The target was a DUF192 domain-containing protein from Pseudomonadota.

Target sequence: MFRRAAIVGLYFVVVSGVADQGPRADCSSDASFWVAMKEVWVEFSAEEEKPLVLAAWIAKSPEQRARGFQGVCPGLVIERSLLFSFPAPVHANFHMTGVALPLDIVFMDVSRQVIDIQRMTLQESNQPTRYYRPNTEFYFALEAVAGRLDQLRRNPGLWRMRVSNRSH

Starting binder sequence: MEEVKVEKFVKRILKKKKEEGKIKERLKNEESAYKLYYELYGMLVVELFKSGQLTDKTFNEKIKDYQKELEKYAEEEFKKLKKEF

Modelled complex:
């Protein structure tokens, strides 16, 4: 049984706006999933704008970056953003397989200037994997629950990221 | 913390986005509207966790009902906004 999900709009009367993509009962809800990742403050700033400050885990290793938010319970996805840090410029693709909540992703260059922001929707189990990437190389990406980066969305190119250690 | 009501949430957020001046672009086609819906979904879930109406333990049992309400009220408000185009 295949359904084309069109959740909203006058012309899309489709049964499946409620996909079978809910988090699994065995999702990770404890910090051990993140114990190897450093906590950081991420600040986005632009002239004449109120700064946006986020608590984030930083994914520096290939294993950390590949895991992303896969298998993480919604509460942890809400509690922290995830900062991807690459040692050299990349053209990496992102996907939403195994991710519990829709996300926004912001891409940044070597100077931590924002170069693109995209929305990543939930991956339906009966659909081909959807991939997301900017048109250019990037050095950083940050994932946050959809809506959290709304402040940046109107003028993404005005924003620059700063990262600092988080005191406990 | 005040209980989150889905209809009120949808109206509040879409009013804010309309005041920001890009709602027409967000509702021009199916794909844009679908992306806006998922943004509302993410924002709603955050508010429901903050209010205690959702937790990791109750998410799977309750989320589908909240999704149905969100679909209903988002569709209603999207239709109203589209008439203004």
């Amino acid at each position: 049984m295949f359904r084309r999900a069109a959740i909203v709009g006058l012309y899309f009367v489709v049964v499946s706006g409620v996909a079978d993509q809910g988090p699994r009962a065995d999702c990770s809800s404890d910090a051990s999933f993140w114990v190897a990742m450093k906590e950081v403050w991420v600040e986005f700033s632009a002239e004449e704008e109120k700064p946006l400050v986020l608590a984030a885990w930083i994914a520096k290793s290939p294993e950390q970056r590949a895991r992303g938010f896969q298998g993480v319970c919604p509460g942890l996805v809400i509690e922290r953003s995830l900062l991807f840090s690459f040692p050299a410029p990349v053209h990496a693709n992102f996907h939403m397989t195994g991710v519990a909540l829709p996300l926004d992703i912001v891409f940044m260059d070597v100077s931590r200037q924002v170069i693109d922001i995209q929305r990543m929707t939930l991956q339906e189990s009966n659909q081909p994997t959807r991939y997301y990437r900017p048109n250019t190389e990037f050095y950083f990406a940050l994932e946050a629950v959809a809506g959290r980066l709304d402040q940046l969305r109107r003028n993404p190119g005005l924003w620059r990221m700063r990262v600092s250690n988080r005191s406990h | 913390m005040e209980e989150v009501k889905v209809e009120k949430f949808v109206k509040r957020i879409l009013k804010k986005k309309k005041e920001e001046g890009k709602i027409k672009e967000r509702l021009k086609n199916e794909e844009s509207a679908y992306k806006l819906y998922y943004e509302l979904y993410g924002m709603l879930v955050v508010e429901l966790f903050k209010s205690g109406q959702l937790t990791d333990k109750t998410f799977n049992e309750k989320i589908k009902d909240y999704q149905k309400e969100l679909e209903k009220y988002a569709e209603e408000e999207f239709k109203k906004l589209k008439k203004e185009f």

All structures and binding effects described here were computed, and confirming them would take experiments.

The first mutant, N60K, came out behind the starting design in the prediction. Asn60, on the binder's fourth helix, had only grazed the target stretch from Gly22 to Ala25, and with lysine there the binder could not be placed reliably. Such light contacts did not explain the loss.

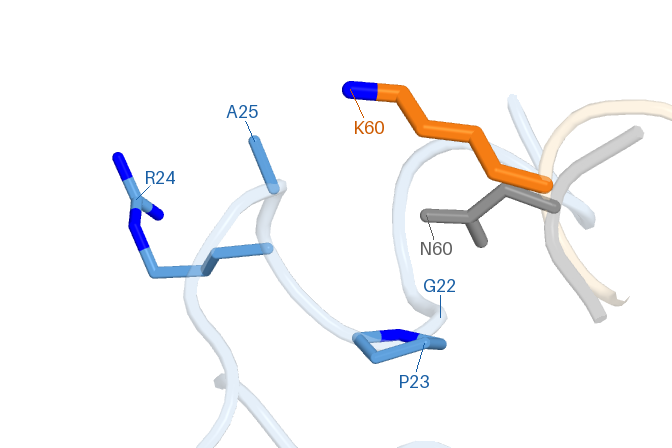
N60K, with the old side chain in gray, the new one in orange and target residues Gly22, Pro23, Arg24 and Ala25 in blue. Dashes in these pictures mark polar contacts in a single prediction; the text goes by what most predictions agree on, which may be fewer bonds.

Predicted binding was also reduced by K22Y, in the second helix. The binder shifted on the target, but neither lysine nor tyrosine made a lasting contact, so the cause was unclear. The starting sequence remained the working design.

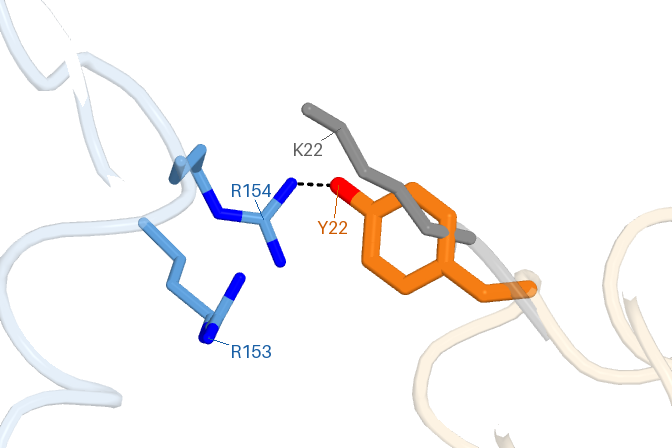
K22Y, shown with target residues Arg153 and Arg154.

The double mutant Y37F/D56Y was computed to be strongly unfavorable. Binder Tyr37 had made no consistent contact, whereas Asp56 had rested against target Cys73 and hydrogen-bonded to the Gly75 backbone. The mutant had no dependable placement. Trading that small hydrogen-bonding side chain for a bulky ring seemed the likelier cause, although the substitutions were not tested separately.

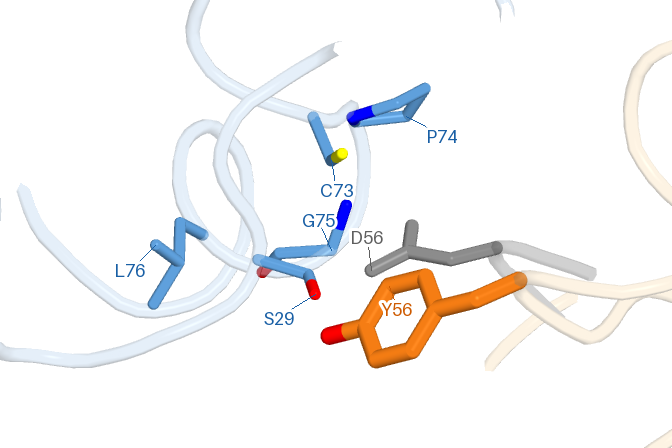
D56Y laid onto the earlier design's pose, with target residues Ser29 and Cys73 to Leu76.

K22E/G42A was predicted to boost binding and became the working design. The binder shifted, and Glu22 formed a salt bridge with target Arg153, where lysine had lacked a partner. In the third helix, Gly42 had scarcely reached target Pro102, while Ala42 packed against both Pro102 and Ala146. Alanine adds a methyl group and suits a helix better than glycine, but either substitution could have supplied the gain.

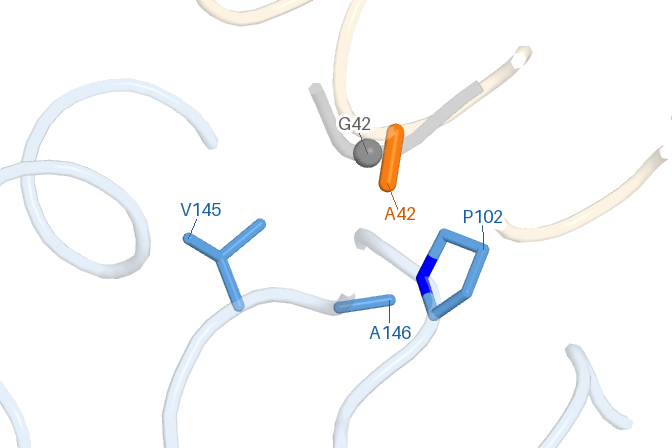
G42A, shown with target residues Pro102, Val145 and Ala146.

On this background, N60M sharply reduced predicted binding. Binder Asn60 now lay against target Gly22 and hydrogen-bonded to the Pro23 backbone, and the mutant found no convincing binding mode. A methionine side chain cannot donate that bond, which suggested that this target loop preferred a polar partner.

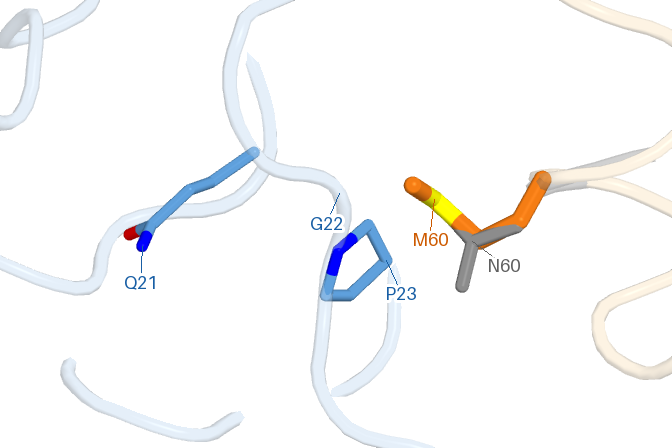
N60M superimposed on the earlier design's pose, with target residues Gln21, Gly22 and Pro23.

E30M/E75P came out far behind in the prediction. Binder Glu30 and Glu75 had merely brushed target Ala5 and Phe12, respectively, yet the mutant's position became uncertain. Proline lacks the backbone NH that a helix relies on, so disruption of the fourth helix was plausible, though a contribution from Met30 could not be excluded.

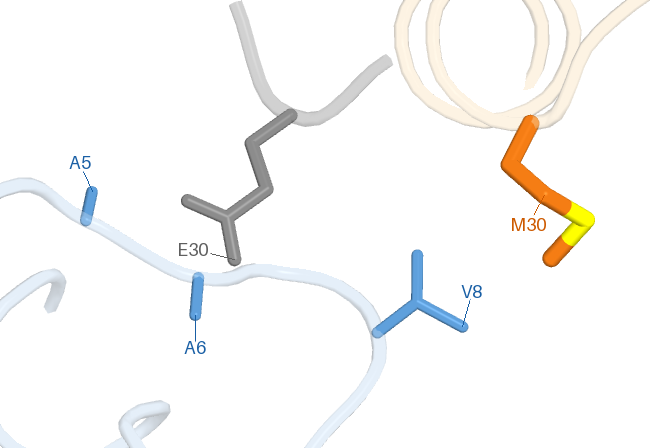
E30M laid onto the earlier design's pose, with target residues Ala5, Ala6 and Val8.

The substitution Y38I, in the third helix, was predicted to diminish binding. Tyr38 had packed against target Pro102, Thr121 and Leu122. With isoleucine, the binder adopted a different pose in which residue 38 met Pro74 and Leu101 instead. The shorter, beta-branched side chain may have been a poor fit for the original site.

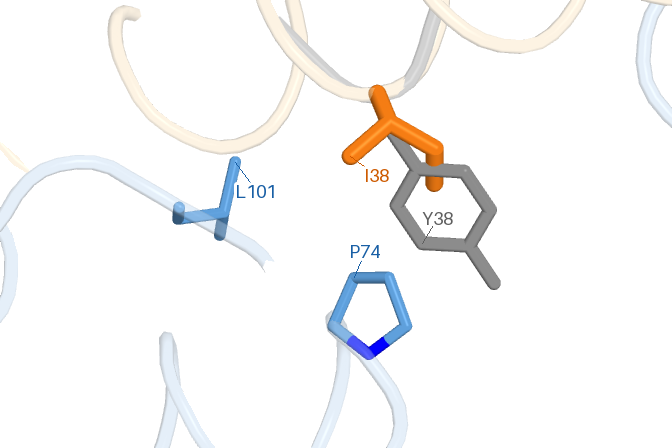
Y38I, with the old binder laid onto the new pose beside target residues Pro74 and Leu101.

With V45E/E71R, predicted binding was greatly reduced. Binder Val45 had sat against target Leu101, while Glu71 had only skimmed Phe12, and no reliable arrangement emerged for the mutant. Pressing a carboxylate against leucine would cost hydration with little return, making V45E the more likely culprit, though it was not tested alone.

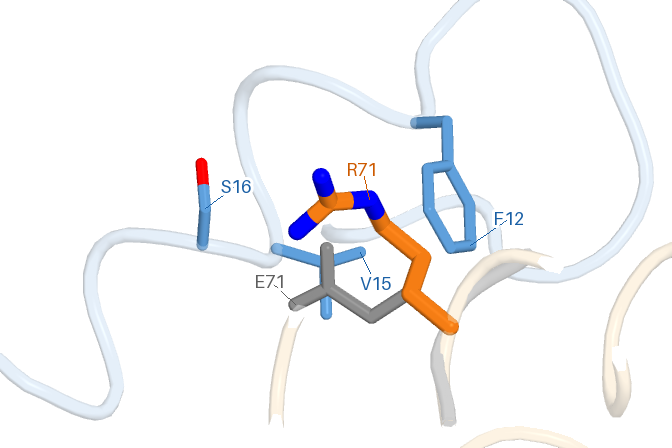
E71R superimposed on the earlier design's pose, with target residues Phe12, Val15 and Ser16.

The substitution Y38Q came out far ahead in the prediction and was carried forward. Gln38 kept the packing against target Pro102 and Thr121, and it hydrogen-bonded to the backbone of Leu122, which tyrosine had simply leaned on. As the binder shifted, its Glu20 gained a backbone hydrogen bond with target Arg154, Ala33 met Tyr11, and Lys35 met Arg119, while its Phe59 lost contact with Leu101. The flexible amide probably satisfied a backbone group that tyrosine and isoleucine had not, though the wider rearrangement may also have helped.

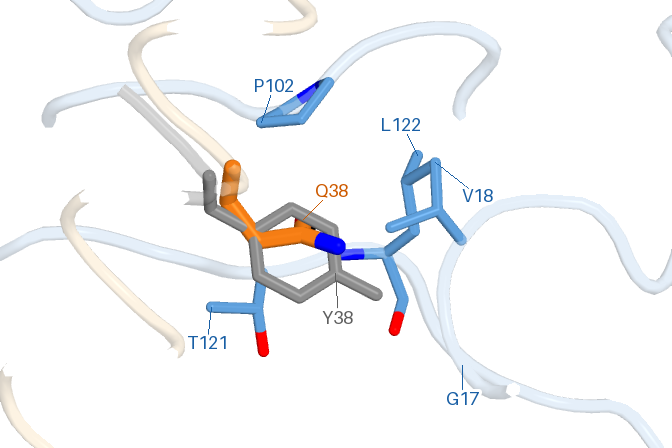
Y38Q, shown with target residues Gly17, Val18, Pro102, Thr121 and Leu122.

R26D, in the second helix, improved predicted binding and joined the working design. Binder Arg26 had been close to target Arg119, placing two positive charges together. Asp26 made no persistent contact, and the packing of binder Ala33 against target Tyr11 was lost, so the benefit most likely came from relieving repulsion.

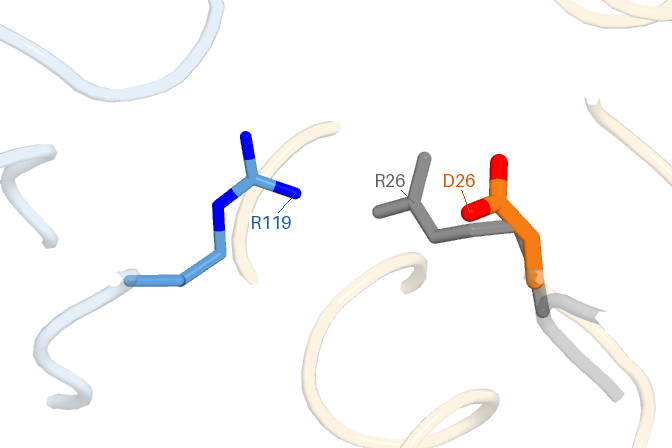
R26D, shown with target residue Arg119.

K79W left predicted binding essentially unchanged and was not retained. Lys79, late in the fourth helix, had touched target Leu10 in the starting complex, but by now neither it nor tryptophan held a contact. Elsewhere, binder Glu30 and Ala33 gained packing against target Val14 and Tyr11, while Glu22 approached the like charge of target Asp150, with no evident net effect.

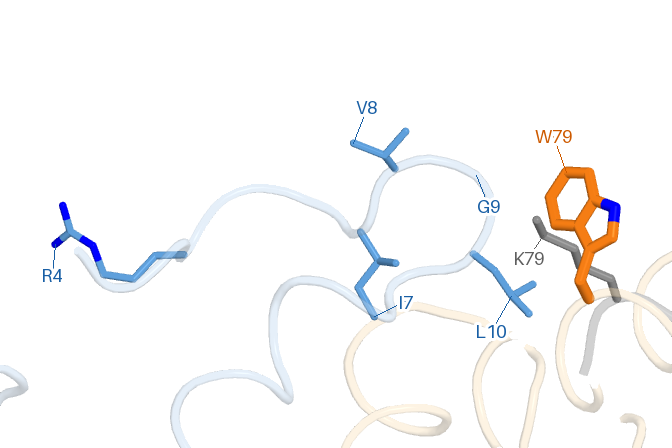
K79W, shown with target residues Arg4 and Ile7 to Leu10.

The neighboring substitutions K35W/L36E, in the third helix, were computed to be unfavorable. Lys35 had packed against target Arg119 and made a backbone hydrogen bond with it, despite lying near the positive Arg130. Trp35 packed against Arg119 and Thr121 without that bond, and Glu36 formed a salt bridge with Arg119, which leucine had hardly touched. Binder Glu39, however, lost its packing on the same arginine. The new contacts apparently did not repay those they displaced.

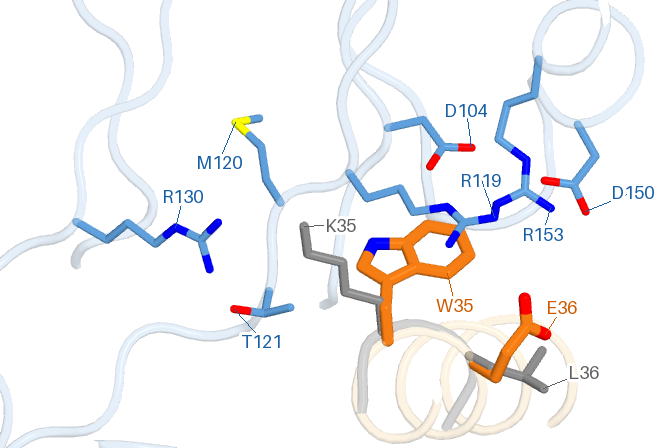
K35W/L36E, shown with target residues including Arg119, Thr121 and Arg130.

E22N/K35E came out about level in the prediction, so the working design stood. Binder Glu22 by then only grazed target Arg154, as did Asn22. Glu35 preserved the packing and backbone hydrogen bond with target Arg119 while removing the like-charge pairing with Arg130. Those preserved contacts may have mattered more than the charge at position 35, although the two substitutions could have offset each other.

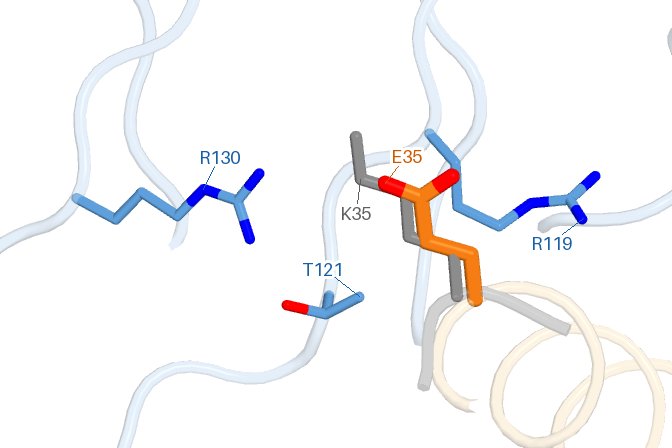
K35E, shown with target residues Arg119, Thr121 and Arg130.

For Y37V/N60Y, predicted binding was about the same, and neither substitution was kept. Binder Tyr37 had brushed target Val15, whereas Val37 packed against Phe12. Tyr60 retained asparagine's hydrogen bond to the target Pro23 backbone, added one to the Arg24 backbone, and lay along Pro23 to Ala25. With the caveat that Val37 came along, this argued that bulk alone had not been the trouble with lysine or methionine, and that a suitably placed hydrogen bond mattered more.

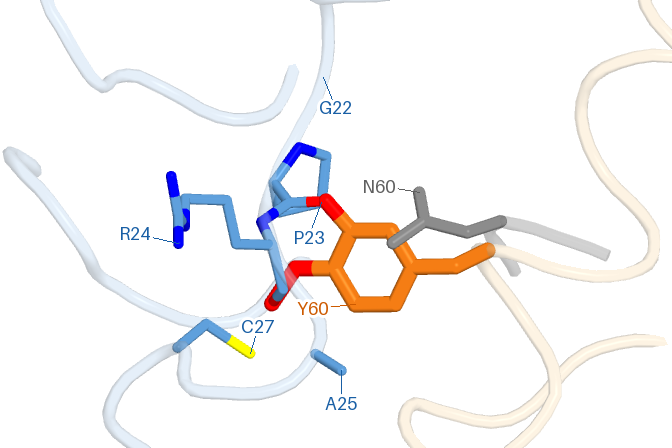
N60Y, shown with target residues Gly22 to Ala25 and Cys27.

E75W was computed to be roughly neutral and was set aside. Binder Glu75 had scarcely reached target Val8, while tryptophan packed against Val8 and Gly9, apparently to little benefit. This tolerance fitted the idea that the earlier proline mutant had suffered from something other than the loss of Glu75.

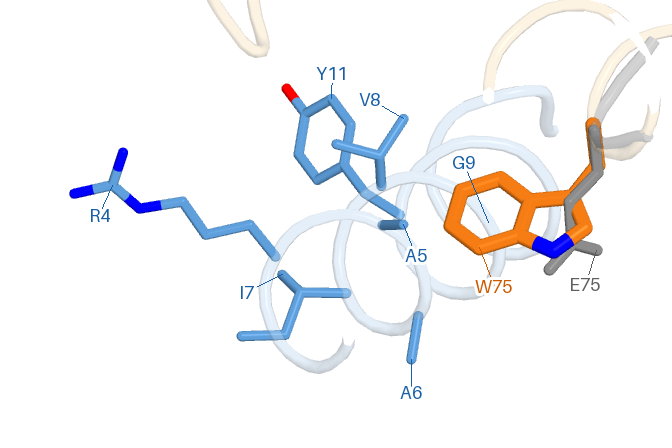
E75W, shown with target residues Arg4 to Gly9 and Tyr11.

Q38R was predicted to diminish binding severely. Binder Gln38 had fitted against target Pro102 and Thr121 while bonding to the Leu122 backbone, and with arginine no trustworthy complex emerged. Arginine can also donate hydrogen bonds, so its greater length or its positive charge was the more probable difficulty.

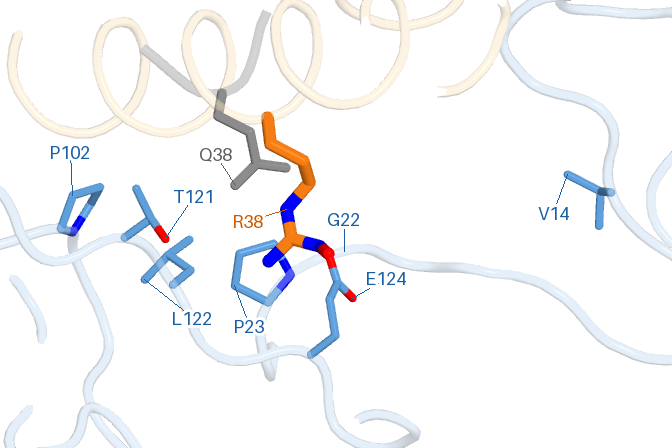
Q38R laid onto the earlier design's pose, with target residues including Pro102, Thr121, Leu122 and Glu124.

The best design overall carried K22E/R26D/Y38Q/G42A. It came out far ahead of the start in predicted binding, and its interface was modelled with confidence.

Final binder sequence: MEEVKVEKFVKRILKKKKEEGEIKEDLKNEESAYKLYQELYAMLVVELFKSGQLTDKTFNEKIKDYQKELEKYAEEEFKKLKKEF

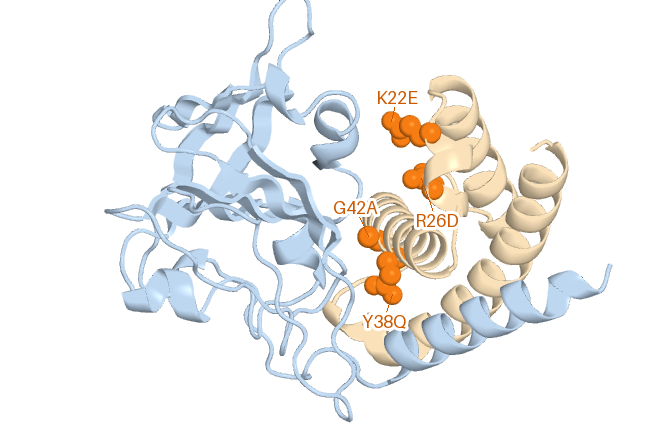
The whole final complex, with the target in pale blue, the binder in pale orange and the K22E/R26D/Y38Q/G42A side chains as orange spheres.

Taken together, the predictions favored a binder whose third helix carried most of the interface. At position 38 they preferred glutamine, a neutral side chain able to pack on target Pro102 and Thr121 and bond to the Leu122 backbone, over tyrosine, isoleucine or arginine. Beside it ran a largely nonpolar face: binder Tyr41 on target Pro102 and Leu122, the small Ala42 on Pro102 and Ala146, Val45 on Leu101, Val46 on Ile78 and Val145, and Phe49 on Pro74, Gly75 and Ile78. The fourth helix added Phe59 against target Pro23 and Pro74, with hydrogen-bonding side chains at positions 56 and 60 engaging the Gly75 and Pro23 backbones. Binder Glu31, Glu39 and Lys17 formed salt bridges with target Arg130, Arg119 and Asp150, respectively, although these positions were never varied.

The predictions disfavored arginine at binder position 26, near target Arg119, and lysine or methionine at 60. Less certainly, because the evidence came from paired substitutions, they also argued against a charge at 45, a bulky ring at 56, proline within the fourth helix, and disturbing the contacts of positions 35 and 39 with Arg119. Tryptophan at the peripheral positions 75 and 79 brought no predicted gain.